# Designing a minibinder against a Lachnospiraceae core-binding domain

The target was a core-binding (CB) domain-containing protein from Lachnospiraceae, possibly a single domain of the full protein. Its site was a mostly helical surface with hydrophobic side chains bordered by polar and charged ones, and the 92-residue minibinder lay against it with two helices.

Target sequence: MNEHLSAFVGYLTDKEKSKSTIESYTRYVKKFLKYVDGNEITKELVMQYRELLERKGSAYSTINLILISINCYFLILEFDLKITD

Starting binder: SEQIKKARRAFLQLMAEEVKEEGENLDLDVVEFMLLMFEEMFEQFEQERHSGGGMSPAEESDMRMVKAAIEILKEIREKKAEEEAKKEEEEQ

Predicted structure:
Amino acid sequence: MNEHLSAFVGYLTDKEKSKSTIESYTRYVKKFLKYVDGNEITKELVMQYRELLERKGSAYSTINLILISINCYFLILEFDLKITD
Amino acid sequence: SEQIKKARRAFLQLMAEEVKEEGENLDLDVVEFMLLMFEEMFEQFEQERHSGGGMSPAEESDMRMVKAAIEILKEIREKKAEEEAKKEEEEQ
């Protein structure tokens, strides 16, 4: 997982995101991966995670930012985006 | 891996639905990040289509969903930019 997180950070750095933004997005991904605890990621599990964030009282804009950050992480892994040469 | 593809697909479906339902309520920063990600997804889908392997019905559905979301997000971004320009005009 460190290898995958490094690729994520590299992608965000290439897109010129600030250090604080990268740290926040990385934290969002790490929290989700801990929640998953190695289980299969299904649409139902992702919807349960969104409900958890809503119950914690997070604003909708914050929840959407969290979810799109995680989506970005899996996109990079699926397509092996060319950011490492 | 197939697990990574399943995860990406699950998040794509959820985010595309959110764009349709909450459109105007999304902050500009979120809209811009969504656009970046959805445009990247669309480019990757286009690469897979042209690589000669073809796309499954599920992948074609995902591609259409991404394209629709991009169109909505671009309209939202344009509207928000228009509101900002009008606001600056009123301050003069």

All structures and binding outcomes here were computed, and none was measured. Each step made one or more replacements in the best design so far and was compared with that design.

## 1. L36K

L36K was predicted to be unfavorable for binding. L36, on the binder's second helix, had rested against the target's K15, and the variant could not be placed reliably. Leucine can lie along the hydrocarbon stem of a lysine, whereas a second lysine may have brought two positive charges together. L36 stayed.

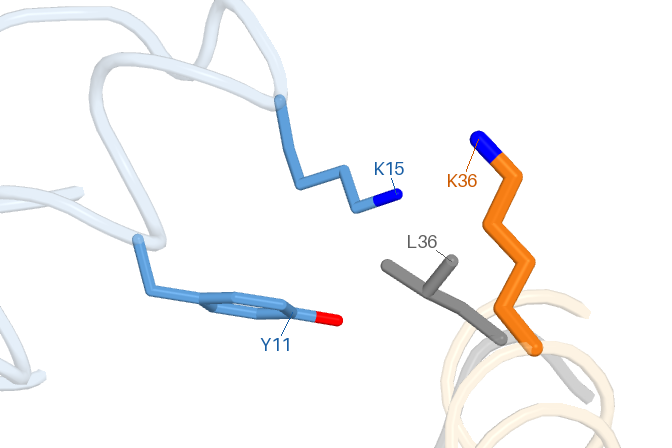
L36K near the target's Y11 and K15, with the old side chain in gray, the new one in orange and target residues in blue. These views use one predicted model apiece and draw its polar contacts as dashes; the text follows the consensus of the predictions, so the two can differ.

## 2. F11M

For F11M, the computed verdict was a large loss. F11, on the binder's first helix, had been nestled among the target's F32, V46, L67, I70, N71 and F74. With methionine there, no dependable complex emerged. A thin, flexible chain probably could not fill this largely hydrophobic pocket as the ring did, and F11 was kept.

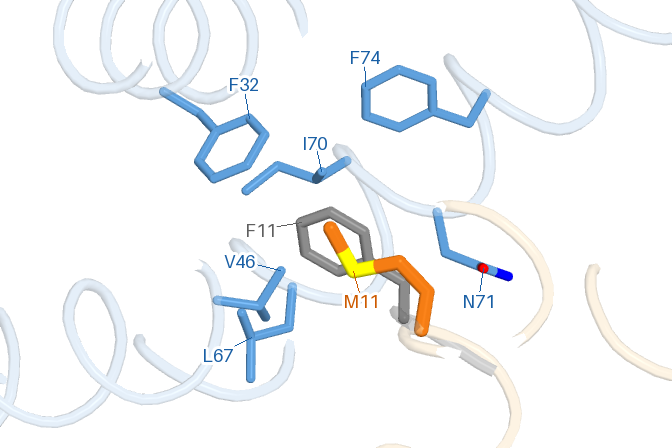
F11M among the target's F32, V46, L67, I70, N71 and F74.

## 3. A7I

A7I was expected to weaken binding. The binder's A7, one helical turn before F11, had fitted against the target's I41 and F74, and the variant's position was uncertain. Isoleucine is also hydrophobic, so its branched bulk was the likelier problem. Alanine remained.

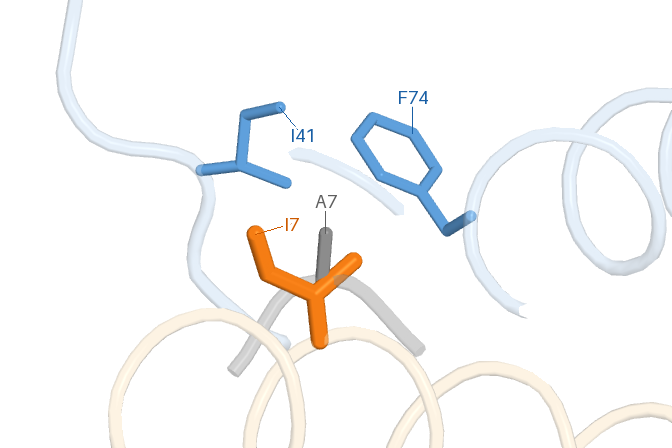
A7I beside the target's I41 and F74.

## 4. K5H

With K5H, modeled engagement with the target held steady. K5, near the start of the first helix, had leaned on the target's E78. Histidine kept that contact and added a hydrogen bond to it. Such an exposed bond may be worth little when water offers the same, and the replacement was not adopted.

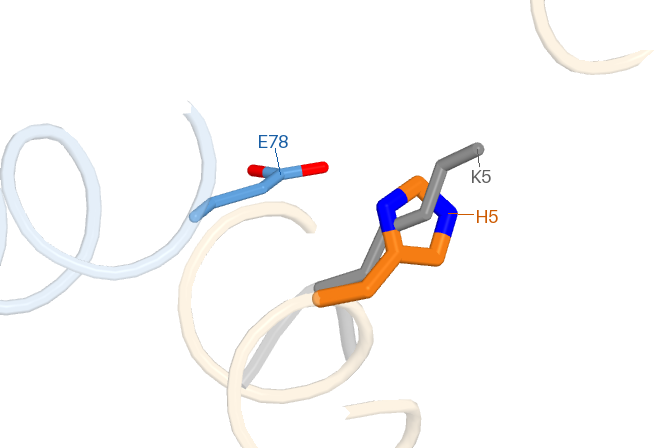
K5H next to the target's E78.

## 5. E18D

The E18D variant's predicted grip was tighter than before. On the first helix, E18 had formed a salt bridge with the target's R50 and had touched and hydrogen-bonded to its N64. Aspartate preserved these interactions and added packing and a backbone hydrogen bond with the target's Y60.

Elsewhere, the binder's A10, M15 and E22 gained contact with the target's V46, N71 and Y60, respectively. An acid shorter by one carbon may have let the helix settle closer. E18D was carried forward.

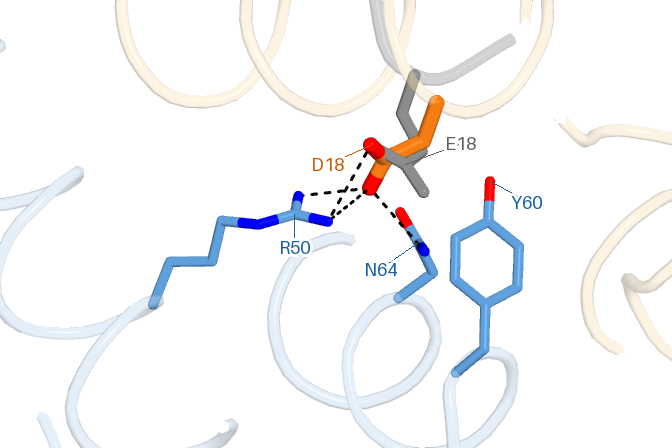
E18D with the target's R50, Y60 and N64.

## 6. L14F + V19L + E40D

L14F + V19L + E40D underperformed the best design so far in the prediction. On the first helix, F14 extended the leucine's contact with the target's V46 to M47, R50 and L67, while L19 lost the valine's faint touch on the target's Y60. On the second helix, D40 kept the glutamate's hydrogen bond to the target's Y11 and swapped packing on L75 for a salt bridge with K15.

Some contacts appeared elsewhere, but the binder's I4, A10 and F11 lost the target's F74, V46 and L67, respectively. The new ring may have crowded F11, though no replacement was tested alone. All three were dropped.

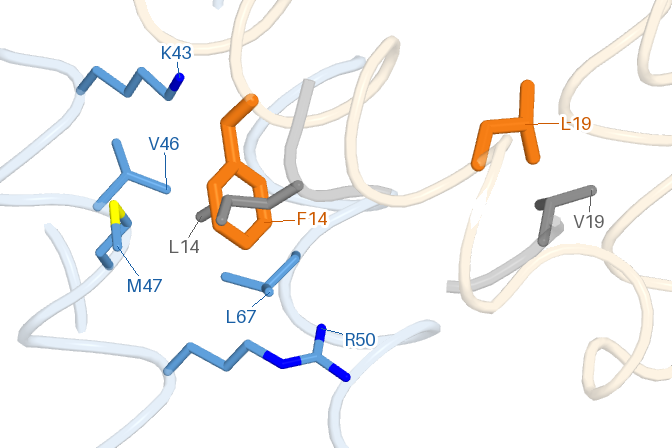
L14F and V19L, with the target's K43, V46, M47, R50 and L67.

## 7. M34L

M34L came out as strongly unfavorable in the model. M34, on the second helix, had lain against the target's N64 and I68, and the leucine variant found no convincing fit. The two side chains are similarly hydrophobic, which suggested that this spot needed methionine's unbranched reach. M34 stayed.

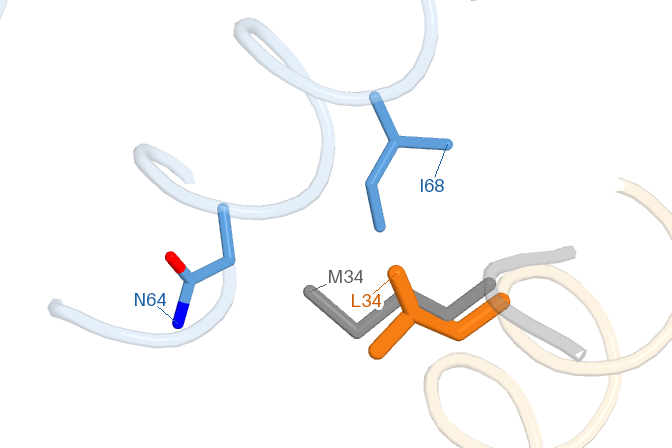
M34L beside the target's N64 and I68.

## 8. M15A + D18M + E40R

M15A + D18M + E40R was a large predicted loss, and it left the binding arrangement unresolved. Alanine removed most of the side chain that had covered the target's L67, I68 and N71. Methionine removed the charge paired with the target's R50, and arginine reversed the charge beside its Y11 and L75. Any of these could have hurt, and the set was discarded.

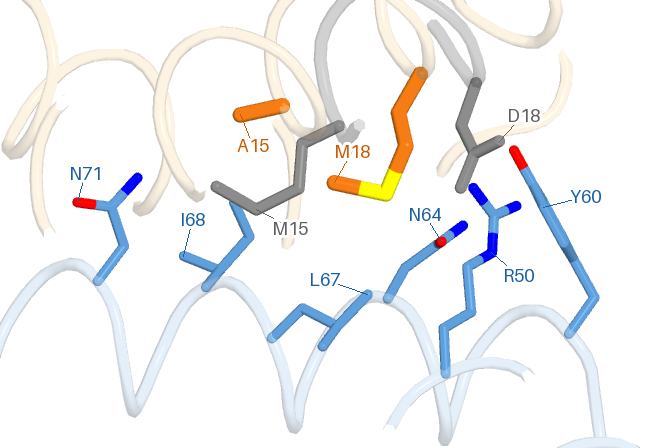
D18M and M15A, with the target's R50, Y60, N64, L67, I68 and N71.

## 9. E48Y

E48Y was expected to strengthen binding greatly. Neither residue at this second-helix position made lasting contact with the target, so direct contacts did not explain the result. The binder's F33, F38 and E40 gained packing on the target's L12, I68 and L81, respectively, while its M37 lost the target's L75.

In the starting model, E48 had been near the target's E78, so relief of charge repulsion was one tentative explanation. A small shift of the helix was another. E48Y was carried forward.

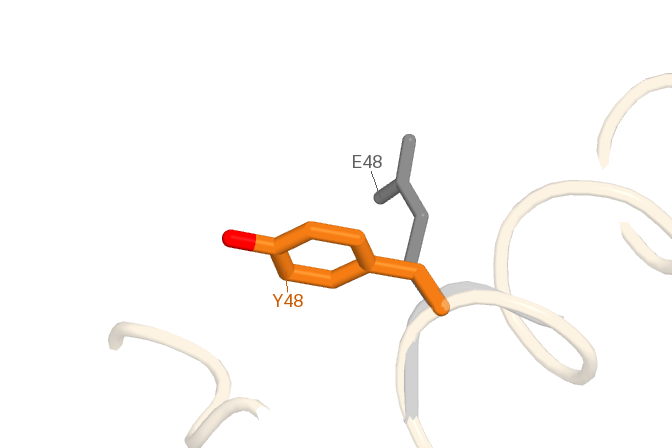
E48Y, with the old binder laid onto the new pose and no target residue close enough to draw.

## 10. A7G + F11Y + M37S

With A7G + F11Y + M37S, predicted engagement fell sharply, and no trustworthy complex was obtained. Glycine removed the methyl group facing the target's I41 and F74 and may have loosened the first helix. Tyrosine added a hydroxyl to the pocket-filling ring. Serine shortened a second-helix side chain that had reached the target's Y11, I68 and C72. This step could not separate their effects, and none was kept.

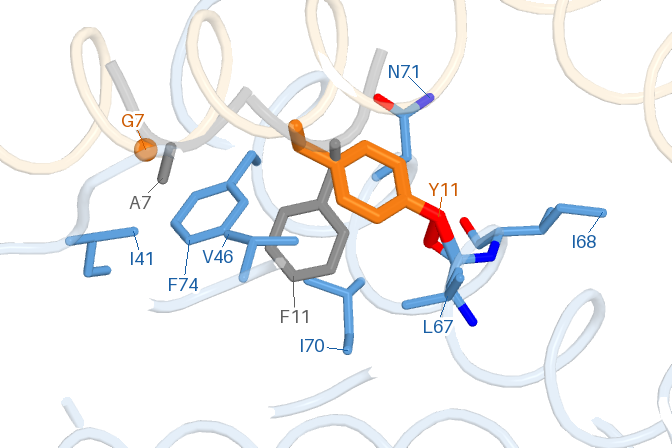
F11Y and A7G, with the target's I41, V46, L67, I68, I70, N71 and F74.

## 11. D18E

The D18E variant's modeled grip was much looser than before. The restored glutamate still paired with the target's R50 and hydrogen-bonded to its Y60 and N64. However, the binder's A10, M15 and N25 lost the target's V46, N71 and Y60, respectively, although its I4 gained the target's L81.

The contacts lost at positions 10 and 15 were those gained in step 5, supporting the idea that the shorter acid seated the whole helix better. D18 stayed.

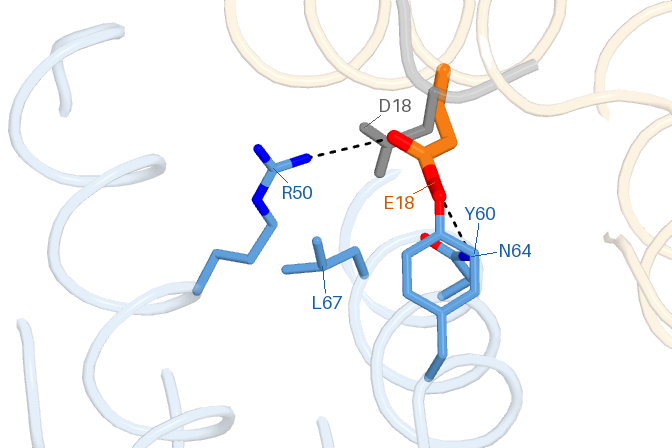
D18E with the target's R50, Y60, N64 and L67.

## 12. I4V

I4V was predicted to perform like the best design so far. At the start of the first helix, valine touched the target's F74, L77 and E78 just as isoleucine had. The extra carbon apparently added little at this edge, and I4 was retained.

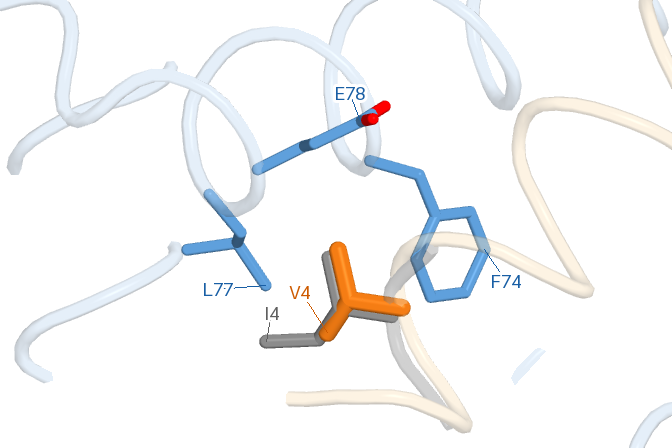
I4V against the target's F74, L77 and E78.

## 13. F11Y

F11Y alone was computed to be strongly unfavorable, with no settled placement on the target. The pocket around the target's F32, V46, L67 and I70 probably lacked either room or a hydrogen-bond partner for the hydroxyl. This replacement could have sufficed for the loss in step 10, leaving the effects of A7G and M37S unknown. F11 stayed.

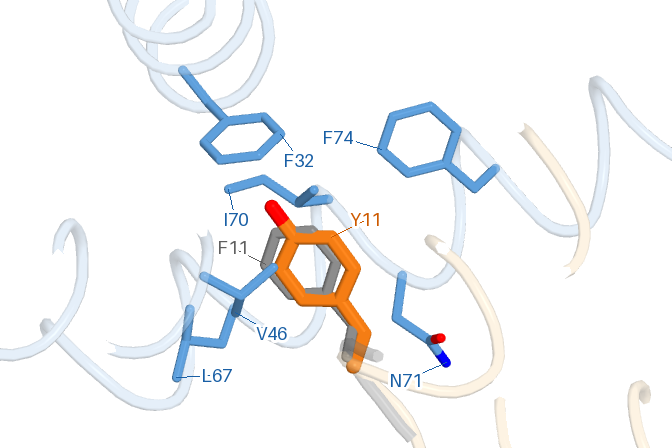
F11Y among the target's F32, V46, L67, I70, N71 and F74.

## 14. A10I

The predicted verdict on A10I was neutral. On the first helix, A10 had touched the target's K43 and V46, and isoleucine also reached I41 and T42. Meanwhile, the binder's F11 lost the target's F74 and its L14 lost the target's R50, perhaps offsetting the gain. The replacement was not adopted at this step.

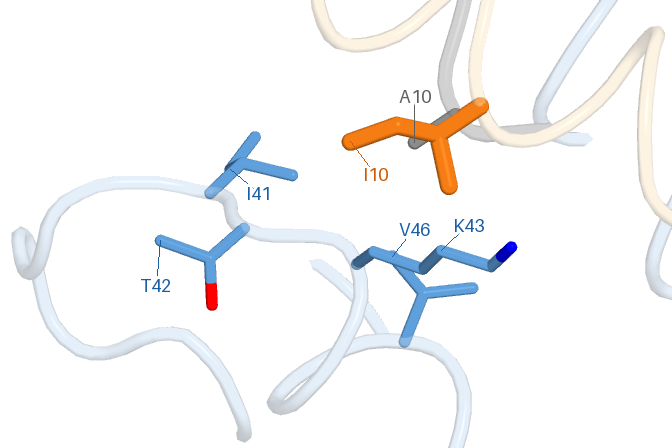
A10I with the target's I41, T42, K43 and V46.

## 15. A7H

A7H was expected to weaken binding severely. The snug contact of alanine with the target's I41 and F74 gave way to a complex too uncertain to interpret. Histidine is both larger and more polar, and together with A7I it pointed to a tight, nonpolar space. A7 stayed.

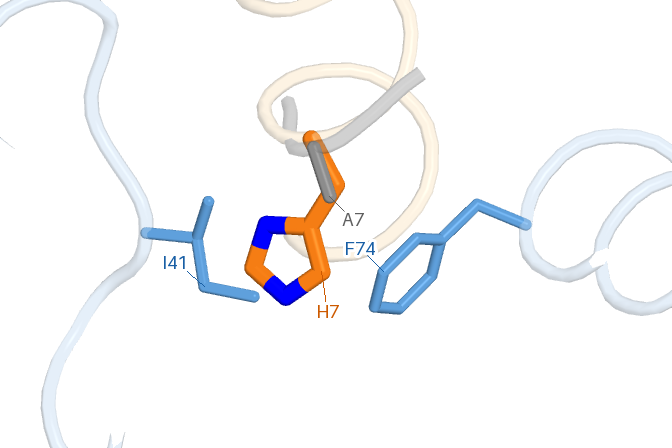
A7H beside the target's I41 and F74.

## 16. A10I + M15L + M37N

With A10I + M15L + M37N, modeled engagement intensified. I10 added the target's T42 to the alanine's contacts with K43 and V46. L15 covered the target's L67, I68 and N71 as methionine had, while N37 kept the target's I68 and C72 but gave up Y11. The binder's F33 gained the target's K17, and its L14 lost the target's R50.

A10I alone had been neutral, so the gain probably involved the other replacements or their combination. Leucine may have offered similar packing with less flexibility, but the contacts gave no clear explanation. All three were carried forward.

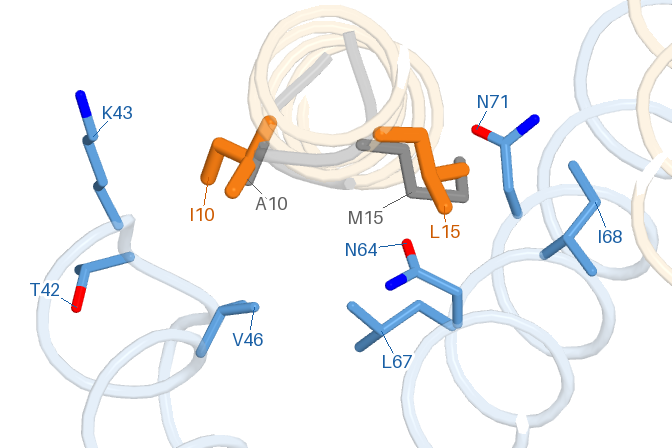
M15L and A10I, with the target's T42, K43, V46, N64, L67, I68 and N71.

## 17. I4V

On this new background, the I4V variant's predicted grip was no tighter or looser than before. Valine again preserved the contacts with the target's F74, L77 and E78, suggesting that either branched side chain sufficed. I4 was retained.

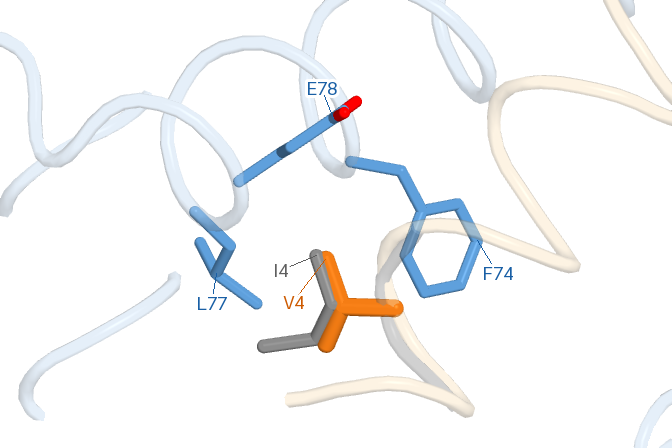
I4V with the target's F74, L77 and E78.

## 18. N25T

N25T matched the best design so far in the prediction. At the end of the first helix, N25 had rested on the target's Y60, whereas threonine only grazed Y60 and S61. The binder's D18 gained a further hydrogen bond to the target's Y60, which may have compensated. N25 stayed.

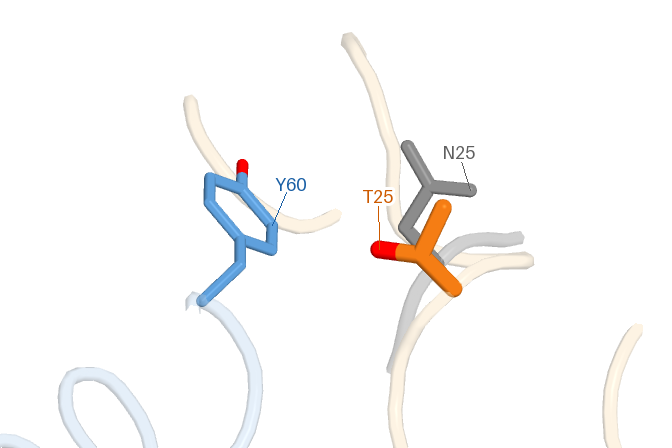
N25T near the target's Y60.

## 19. R8K + L14Q + Q44R

R8K + L14Q + Q44R was predicted to be unfavorable. On the first helix, K8 kept the arginine's salt bridge with the target's E78 and its contact with L75, but lost F74 and gained a backbone hydrogen bond to N71. Polar Q14 only brushed the target's V46 and M47, where leucine had packed. On the second helix, R44 kept the target's F79 but lost L81.

The binder's E40 also lost the target's Y11 and L81, and its F45 lost the target's F79. Thinner hydrophobic packing was a plausible cause, though no single replacement could be blamed. The set was dropped.

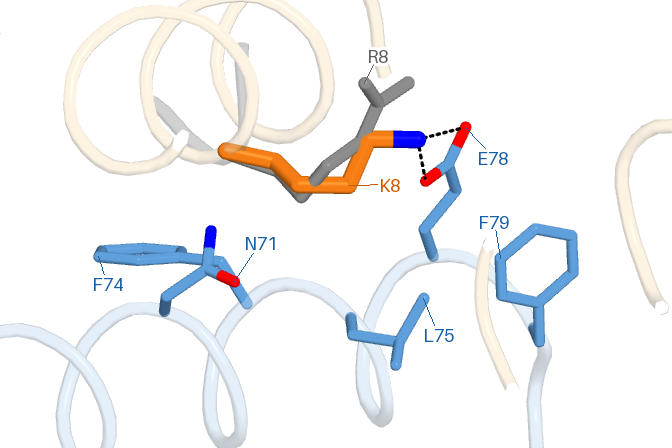
R8K with the target's N71, F74, L75, E78 and F79.

## The final design

The best design overall came from step 16 and carried A10I + M15L + E18D + M37N + E48Y. It was predicted to bind far better than the start, with a confidently modeled interface.

Final binder: SEQIKKARRIFLQLLAEDVKEEGENLDLDVVEFMLLNFEEMFEQFEQYRHSGGGMSPAEESDMRMVKAAIEILKEIREKKAEEEAKKEEEEQ

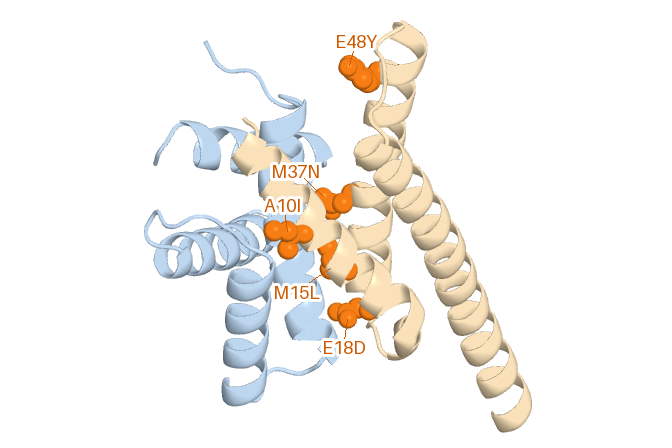
The final complex, with the target in pale blue, the binder in pale orange and side chains that differ from the start as orange spheres.

## What this target wants from a binder

On the binder's first helix, the predictions favored phenylalanine at 11 in the hydrophobic pocket, alanine at 7 against the target's I41 and F74, and aspartate at 18 beside the target's R50, Y60 and N64. The best design supported these with leucines at 14 and 15 and an arginine at 8 paired with the target's E78, although those positions were varied only in groups. Binder positions 4, 5, 10 and 25 tolerated the alternatives tried.

On the second helix, the predictions favored methionine at 34 over the target's I68, leucine at 36 against its K15, and tyrosine over glutamate at 48, apparently through an indirect effect. Asparagine at 37 had support only in combination.

The models argued against bulk at binder position 7, methionine or tyrosine at 11, the longer acid at 18, leucine at 34 and lysine at 36. Overall, they favored side chains of closely matched size and shape, and extra contacts at one position were no advantage when its neighbors lost theirs.